The target is a bacterial HTH arsR-type domain-containing protein.

Target sequence: MPHYNLPHNHGQKMASVLEKMPTGEDFQSVAEIFSGLGDSSRLRILWLLCHCEECTYNIAAAFGMSNPAASHHLRILKNSGLITSRRSGKEVYYTLADTPEARLLHKAVDSLFHITCPKE

Starting binder sequence: NERRRRRNANEILEQLEEQLESRVERARDRLKNGNVDEDTREQLEDKLETFEDILAEIRAVRARQ

A model of the two together, with the target as the first chain:
């Protein structure tokens, strides 16, 4: 059972984003279209970061994965140029990169979930 | 390395383009069949519009590279 008691409280909107989270089946279907990502767990992280900024610990908690697993996916996404990070105090925060490629990918993600999912 | 990250993002867009082109082809073939019901035709037309809009944007972004 997923729990949204986030390890870090940043005054952020993550909880409201997660209320609209697609199903695991929807993530798998859309991940197949994004063959370059190839992984529904990585797509879940990318989907979240299209809508908010978060640290590794909150990302791991939101999707029920270990911190090393979340960190692995974040490294891959960052190396692919799709996400970026910033340091604020002792925390590192990730968000979608501010590039034409990443902005296009965000629009594609939202559009594909809209037409692939059976419901809104 | 920022150049590598830019190149990697472009490769993901190339693969997405290929996947969307394949899906557009399949949807067009189904519409040509003429045997789809009204609900399925509407679904396929919505998918086509979305896929082709995304393809146009991918091509525009990649042309600026």

Every structure and binding effect described here is predicted by computation rather than measured.

## Variant 1: Q19V+I58V

We begin with Q19V+I58V, a predicted regression from the parent sequence, which for now is the starting binder. Q19, on the binder's first helix, lies against the target's I33 and S35, while I58, on the second helix, meets the target's L104. Valine is shorter than either and branches close to the backbone. The variant has no reliable placement on the target, so we cannot say which contact gives way.

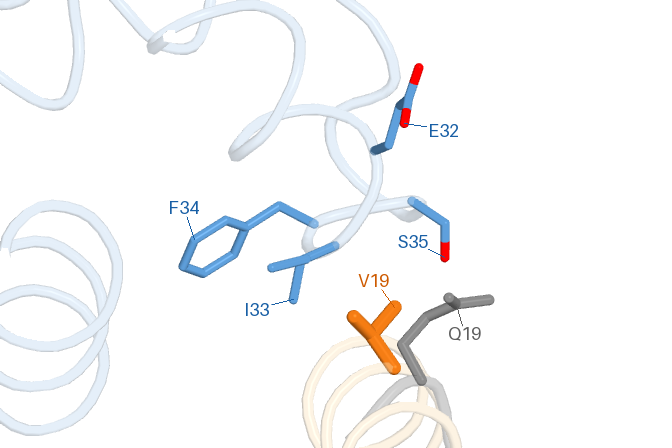
Q19V, overlaid on the parent's pose near target E32, I33, F34 and S35, with the old side chain gray, the new one orange and target residues blue. The close-ups each come from a single predicted structure, whose polar contacts are dashed; only those that persist from model to model count as bonds in the text.

## Variant 2: L20S+R64H

The L20S+R64H variant is one to drop, with weaker predicted binding. The binder's L20 makes a hydrophobic contact with target I33, whereas R64, late in the second helix, only grazes target P100. A small, polar serine would cover I33 poorly. That is a plausible cost, though the docking is uncertain and the histidine may contribute.

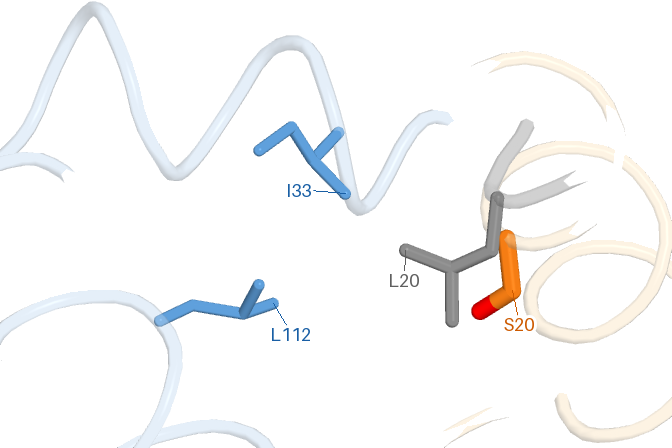
L20S, overlaid on the parent's pose beside target I33 and L112.

## Variant 3: R6E+I54Y

With R6E+I54Y, affinity will probably decrease. The binder's R6 forms a salt bridge with target E101, so glutamate would turn attraction into repulsion. On the second helix, I54 fits against target A108 and L112, where tyrosine may be too bulky. No dependable complex emerges, and either mutation could be responsible.

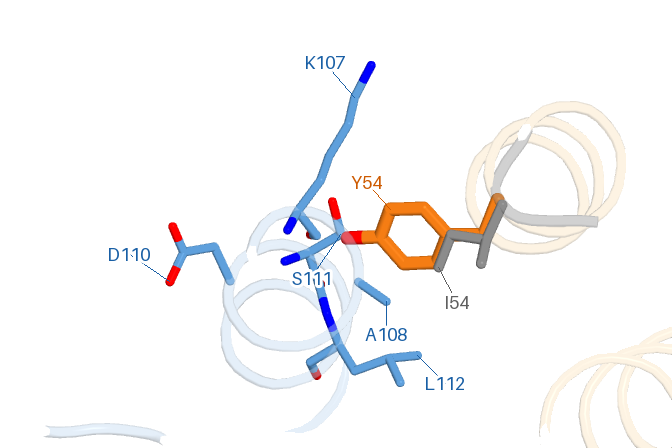
I54Y, overlaid on the parent's pose among target K107, A108, D110, S111 and L112.

## Variant 4: F51R+E57Q

Introducing F51R+E57Q is expected to lower binding. The binder's F51 rests on target L112 and I115, a greasy surface ill suited to arginine's charge. Its E57 touches target L104 and pairs with K107; glutamine keeps the shape but cannot make that salt bridge. Both losses are inferred, since the variant's position is unresolved.

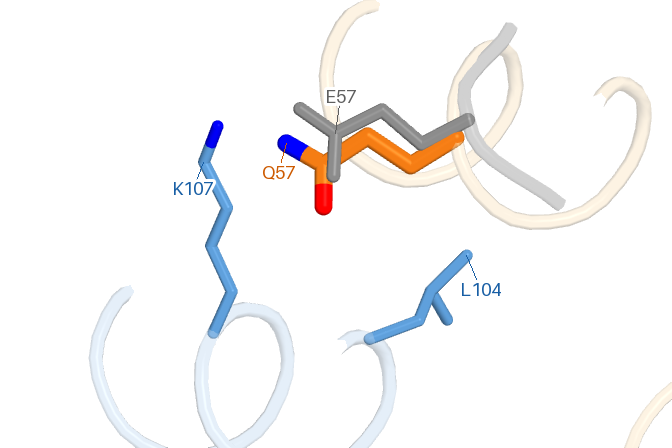
E57Q, overlaid on the parent's pose next to target L104 and K107.

## Variant 5: L16I+R23Y

Next comes L16I+R23Y, a predicted step back from the parent. Both binder positions face target I33 from the first helix, and L16 also reaches target F34. Isoleucine moves the branch toward the backbone, while tyrosine replaces a flexible, charged chain with a rigid ring. With no trustworthy pose, we can only suspect that this patch is particular about shape.

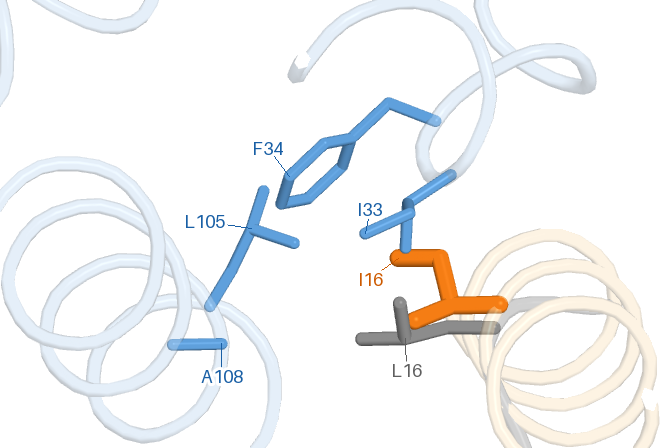
L16I with target I33, F34, L105 and A108.

## Variant 6: T50I+F51H

We set T50I+F51H aside, as it is predicted to bind worse. On the binder, T50 contacts target S111 and I115, and neighboring F51 covers L112 and I115. Isoleucine adds bulk and removes a hydroxyl, and histidine offers a smaller, more polar ring that may suit those hydrophobic partners less well. The variant does not dock convincingly.

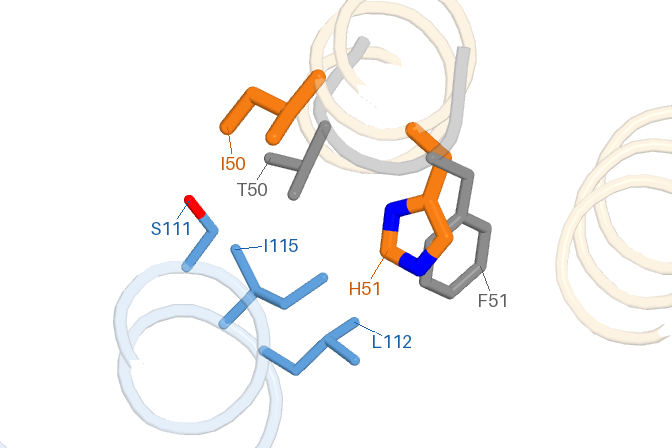
F51H and T50I, overlaid on the parent's pose by target S111, L112 and I115.

## Variant 7: R5K+E57N

Given R5K+E57N, expected affinity falls. The binder's R5, early in the first helix, leans on target N79 and G81, and lysine preserves its charge. Asparagine at 57 is both shorter and neutral, forfeiting the salt bridge to target K107. That looks like the harsher change, but the placement is uncertain and the two are not separated.

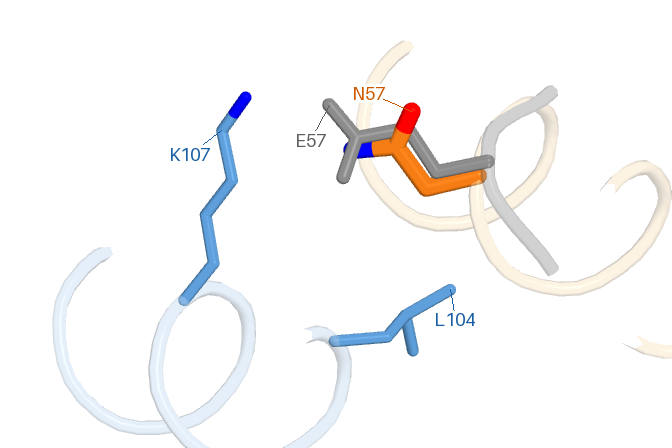
E57N, overlaid on the parent's pose near target L104 and K107.

## Variant 8: F51L+I58V

Introducing F51L+I58V lowers predicted binding. Both side chains stay hydrophobic, yet the binder finds no secure position. Leucine may fail to span target L112 and I115 as the flat ring of F51 does. Valine, facing target L104, was also in our first variant, so it remains a suspect too.

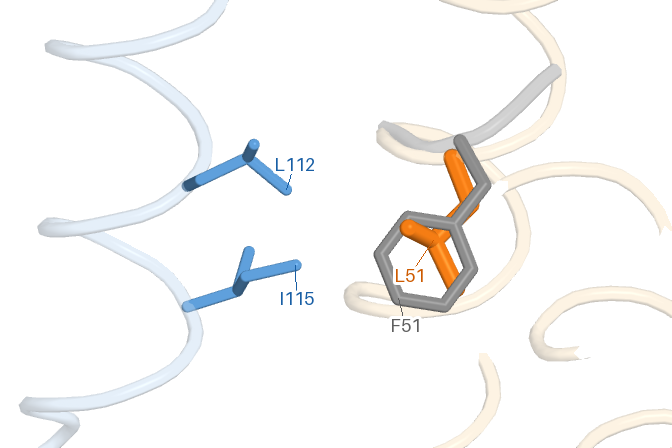
F51L beside target L112 and I115.

## Variant 9: I12M+R23M

I12M+R23M is computed to fall behind the parent. On the binder's first helix, I12 nestles against L82 in a target loop, and R23 lies along target I33. Methionine could suit either partner, but it is floppier than isoleucine and lacks arginine's charge. The modelled arrangement is too doubtful to tell us which matters.

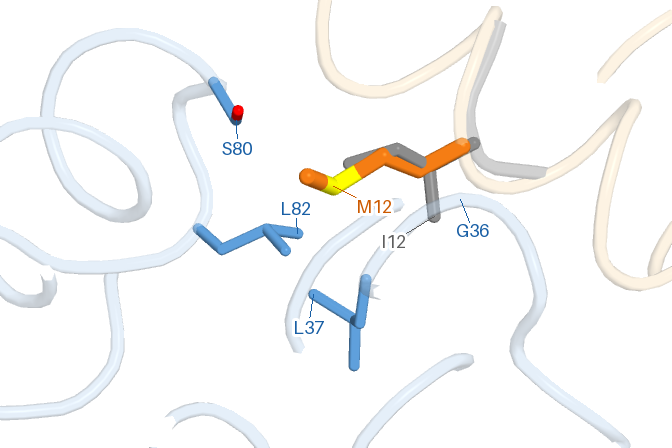
I12M among target G36, L37, S80 and L82.

## Variant 10: R5Q+K47H

The R5Q+K47H variant is a keeper, predicted to bind better. The binder's Q5 retains the contacts with target N79 and G81 and adds a hydrogen bond to the backbone of target K78. On the second helix, H47 touches target I115 just as lysine did. The new hydrogen bond is an attractive explanation, although neither mutation is tested alone. Both enter the parent sequence.

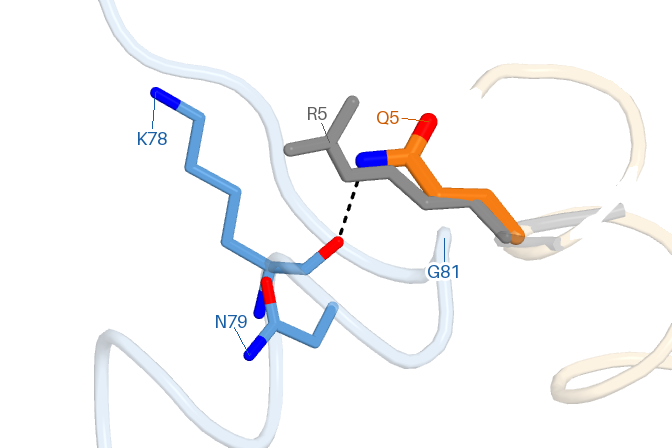
R5Q with target K78, N79 and G81.

## Variant 11: I12H+H47F

With I12H+H47F, affinity will probably drop sharply. In the new parent, the binder's I12 sits against target G36 and L82, where a polar ring may be awkward. Phenylalanine at 47 seems a reasonable partner for target I115, though it gives up histidine's hydrogen-bonding ability. We get no credible pose to distinguish these effects.

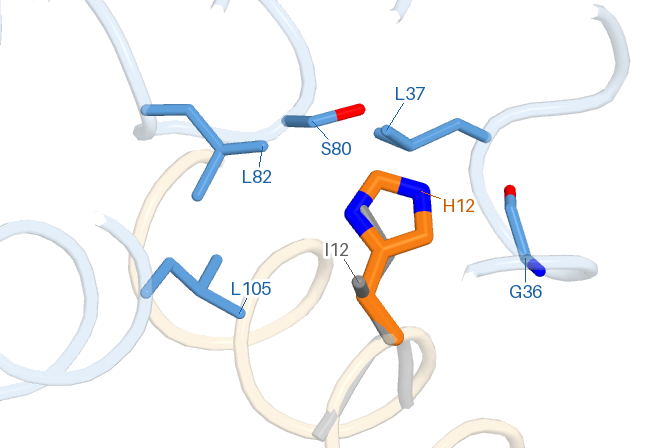
I12H, overlaid on the parent's pose amid target G36, L37, S80, L82 and L105.

## Variant 12: L20I+D46S

Introducing L20I+D46S greatly weakens predicted binding, and the docking becomes unreliable. The binder's L20 meets target I33, while D46, on the second helix, only brushes target K119. Serine removes a charge near that lysine. Since both replacements at 20 appear in losing variants, leucine's exact shape may matter, but these contacts hardly explain so large a loss.

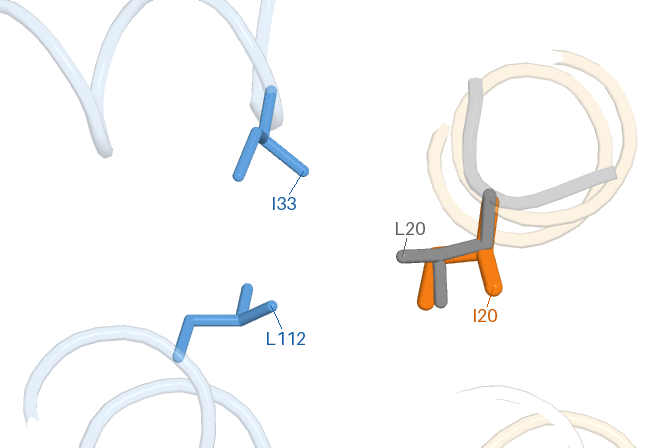
L20I near target I33 and L112.

## Variant 13: F51M+E57D

F51M+E57D is a large predicted regression from the parent. Methionine removes the binder's aromatic ring from target L112 and I115. Aspartate keeps the negative charge at 57 but may be too short to lie across target L104 and reach K107. Without a well-defined complex, both readings remain inferences.

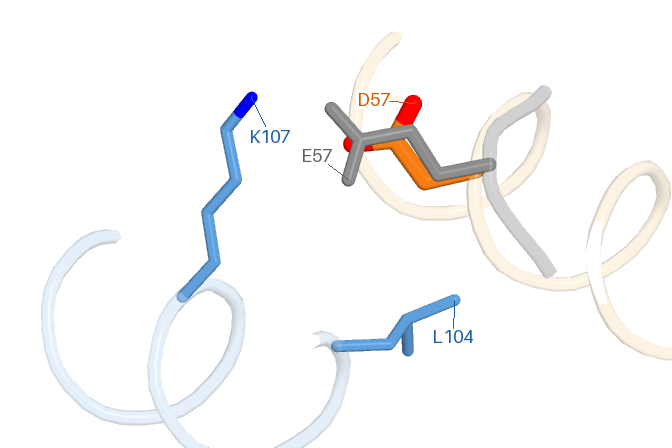
E57D, overlaid on the parent's pose by target L104 and K107.

## Variant 14: I58A+R64A

We keep I58A+R64A, which has stronger predicted binding. The binder's A58 now only skims target L104, and A64 loses arginine's faint contact with target P100. Meanwhile L13, on the binder's first helix, gains contact with L104. Perhaps the smaller residue at 58 lets that helix settle closer, or alanine's liking for helices helps at either site. The pair goes into the parent sequence together.

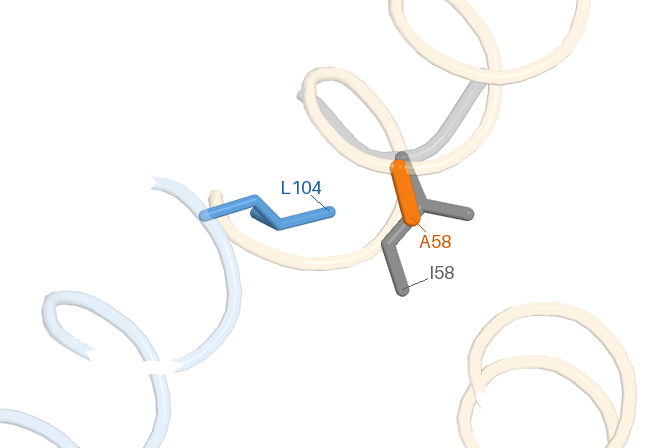
I58A beside target L104.

## Variant 15: F51Y+A58V

With F51Y+A58V, affinity is likely to decrease. The binder's Y51 keeps the ring on target L112 and I115, V58 restores fuller contact with target L104, and binder H47 gains a hydrogen bond to the backbone of I115. Those contacts do not explain the decline. Valine at 58 has appeared only in losing variants, so its branched shape may be unwelcome, but the parent stays as it is without our isolating the cause.

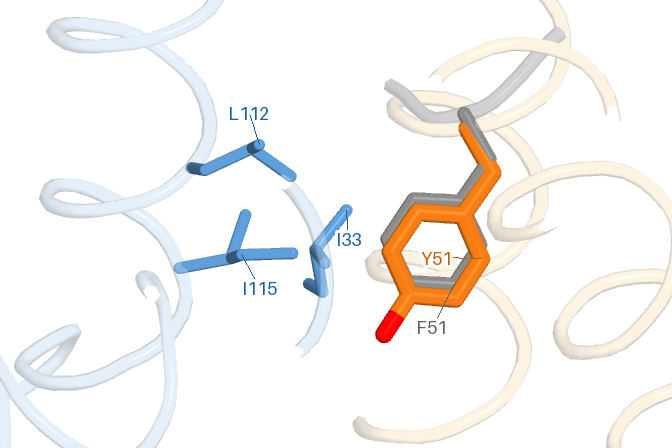
F51Y with target I33, L112 and I115.

## Variant 16: L13V+F51Y

Introducing L13V+F51Y is predicted to raise binding greatly. The binder's V13 still touches target E101 and L104 but gives up leucine's contact with L105. Y51 holds the same partners as phenylalanine, target L112 and I115, and binder D53 gains a salt bridge to target K107. A shorter residue at 13 may let the helices seat better. Tyrosine has now accompanied both a loss and a gain, so we cannot assign the credit, and both mutations are carried forward.

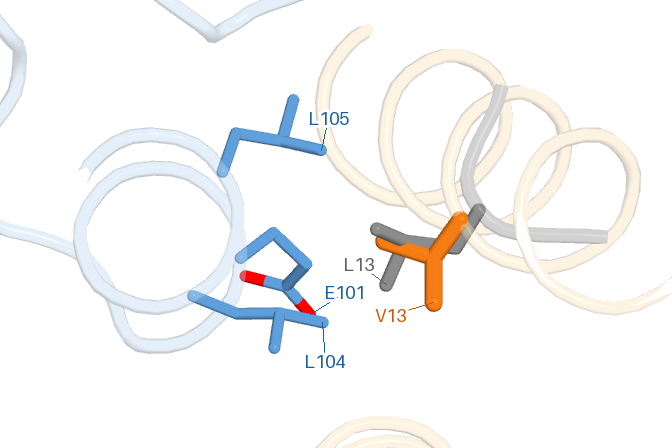
L13V with target E101, L104 and L105.

## The resulting binder

This last variant is the best overall. It carries R5Q+L13V+K47H+F51Y+I58A+R64A, is predicted to bind far better than the start, and has a confidently modelled interface.

Final binder sequence: NERRQRRNANEIVEQLEEQLESRVERARDRLKNGNVDEDTREQLEDHLETYEDILAEARAVRAAQ

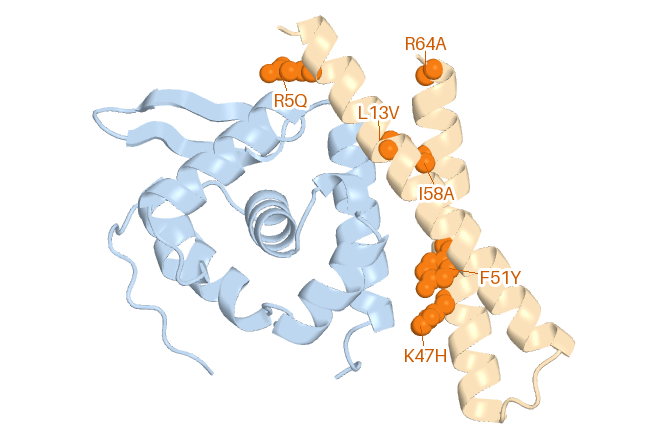
The whole final complex, with the target pale blue, the binder pale orange and side chains that differ from the start shown as orange spheres.

## What this target wants

The predictions favor two helices presenting well-fitted hydrophobic side chains. On the binder's first helix, that means I12 against target L37 and L82, L16 against I33 and F34, and L20 against I33. On the second, it means I54 against target A108 and L112, and phenylalanine or tyrosine at 51 over L112 and I115, flanked by H47 and T50. Around target L104 they favor compact residues, valine at binder position 13 and alanine at 58, with V61 nearby against target P100 and E101.

Polar contacts surround this core. The binder's Q5, N8, A9 and Q15 hydrogen-bond to the target backbone at K78, N79, S80 and G36, respectively. The modelled charges are complementary: binder R6 pairs with target E101, R23 with E32, and D53 and E57 with K107.

The predictions discourage replacing the six-membered ring at binder position 51, shortening or neutralizing E57, reversing the charge at 6, and placing valine at 58. Even mild swaps at 12, 16 and 20 come with predicted losses. Because every mutation arrives with a partner, these preferences are best supported where the same pattern recurs, as at 51, 57 and 58.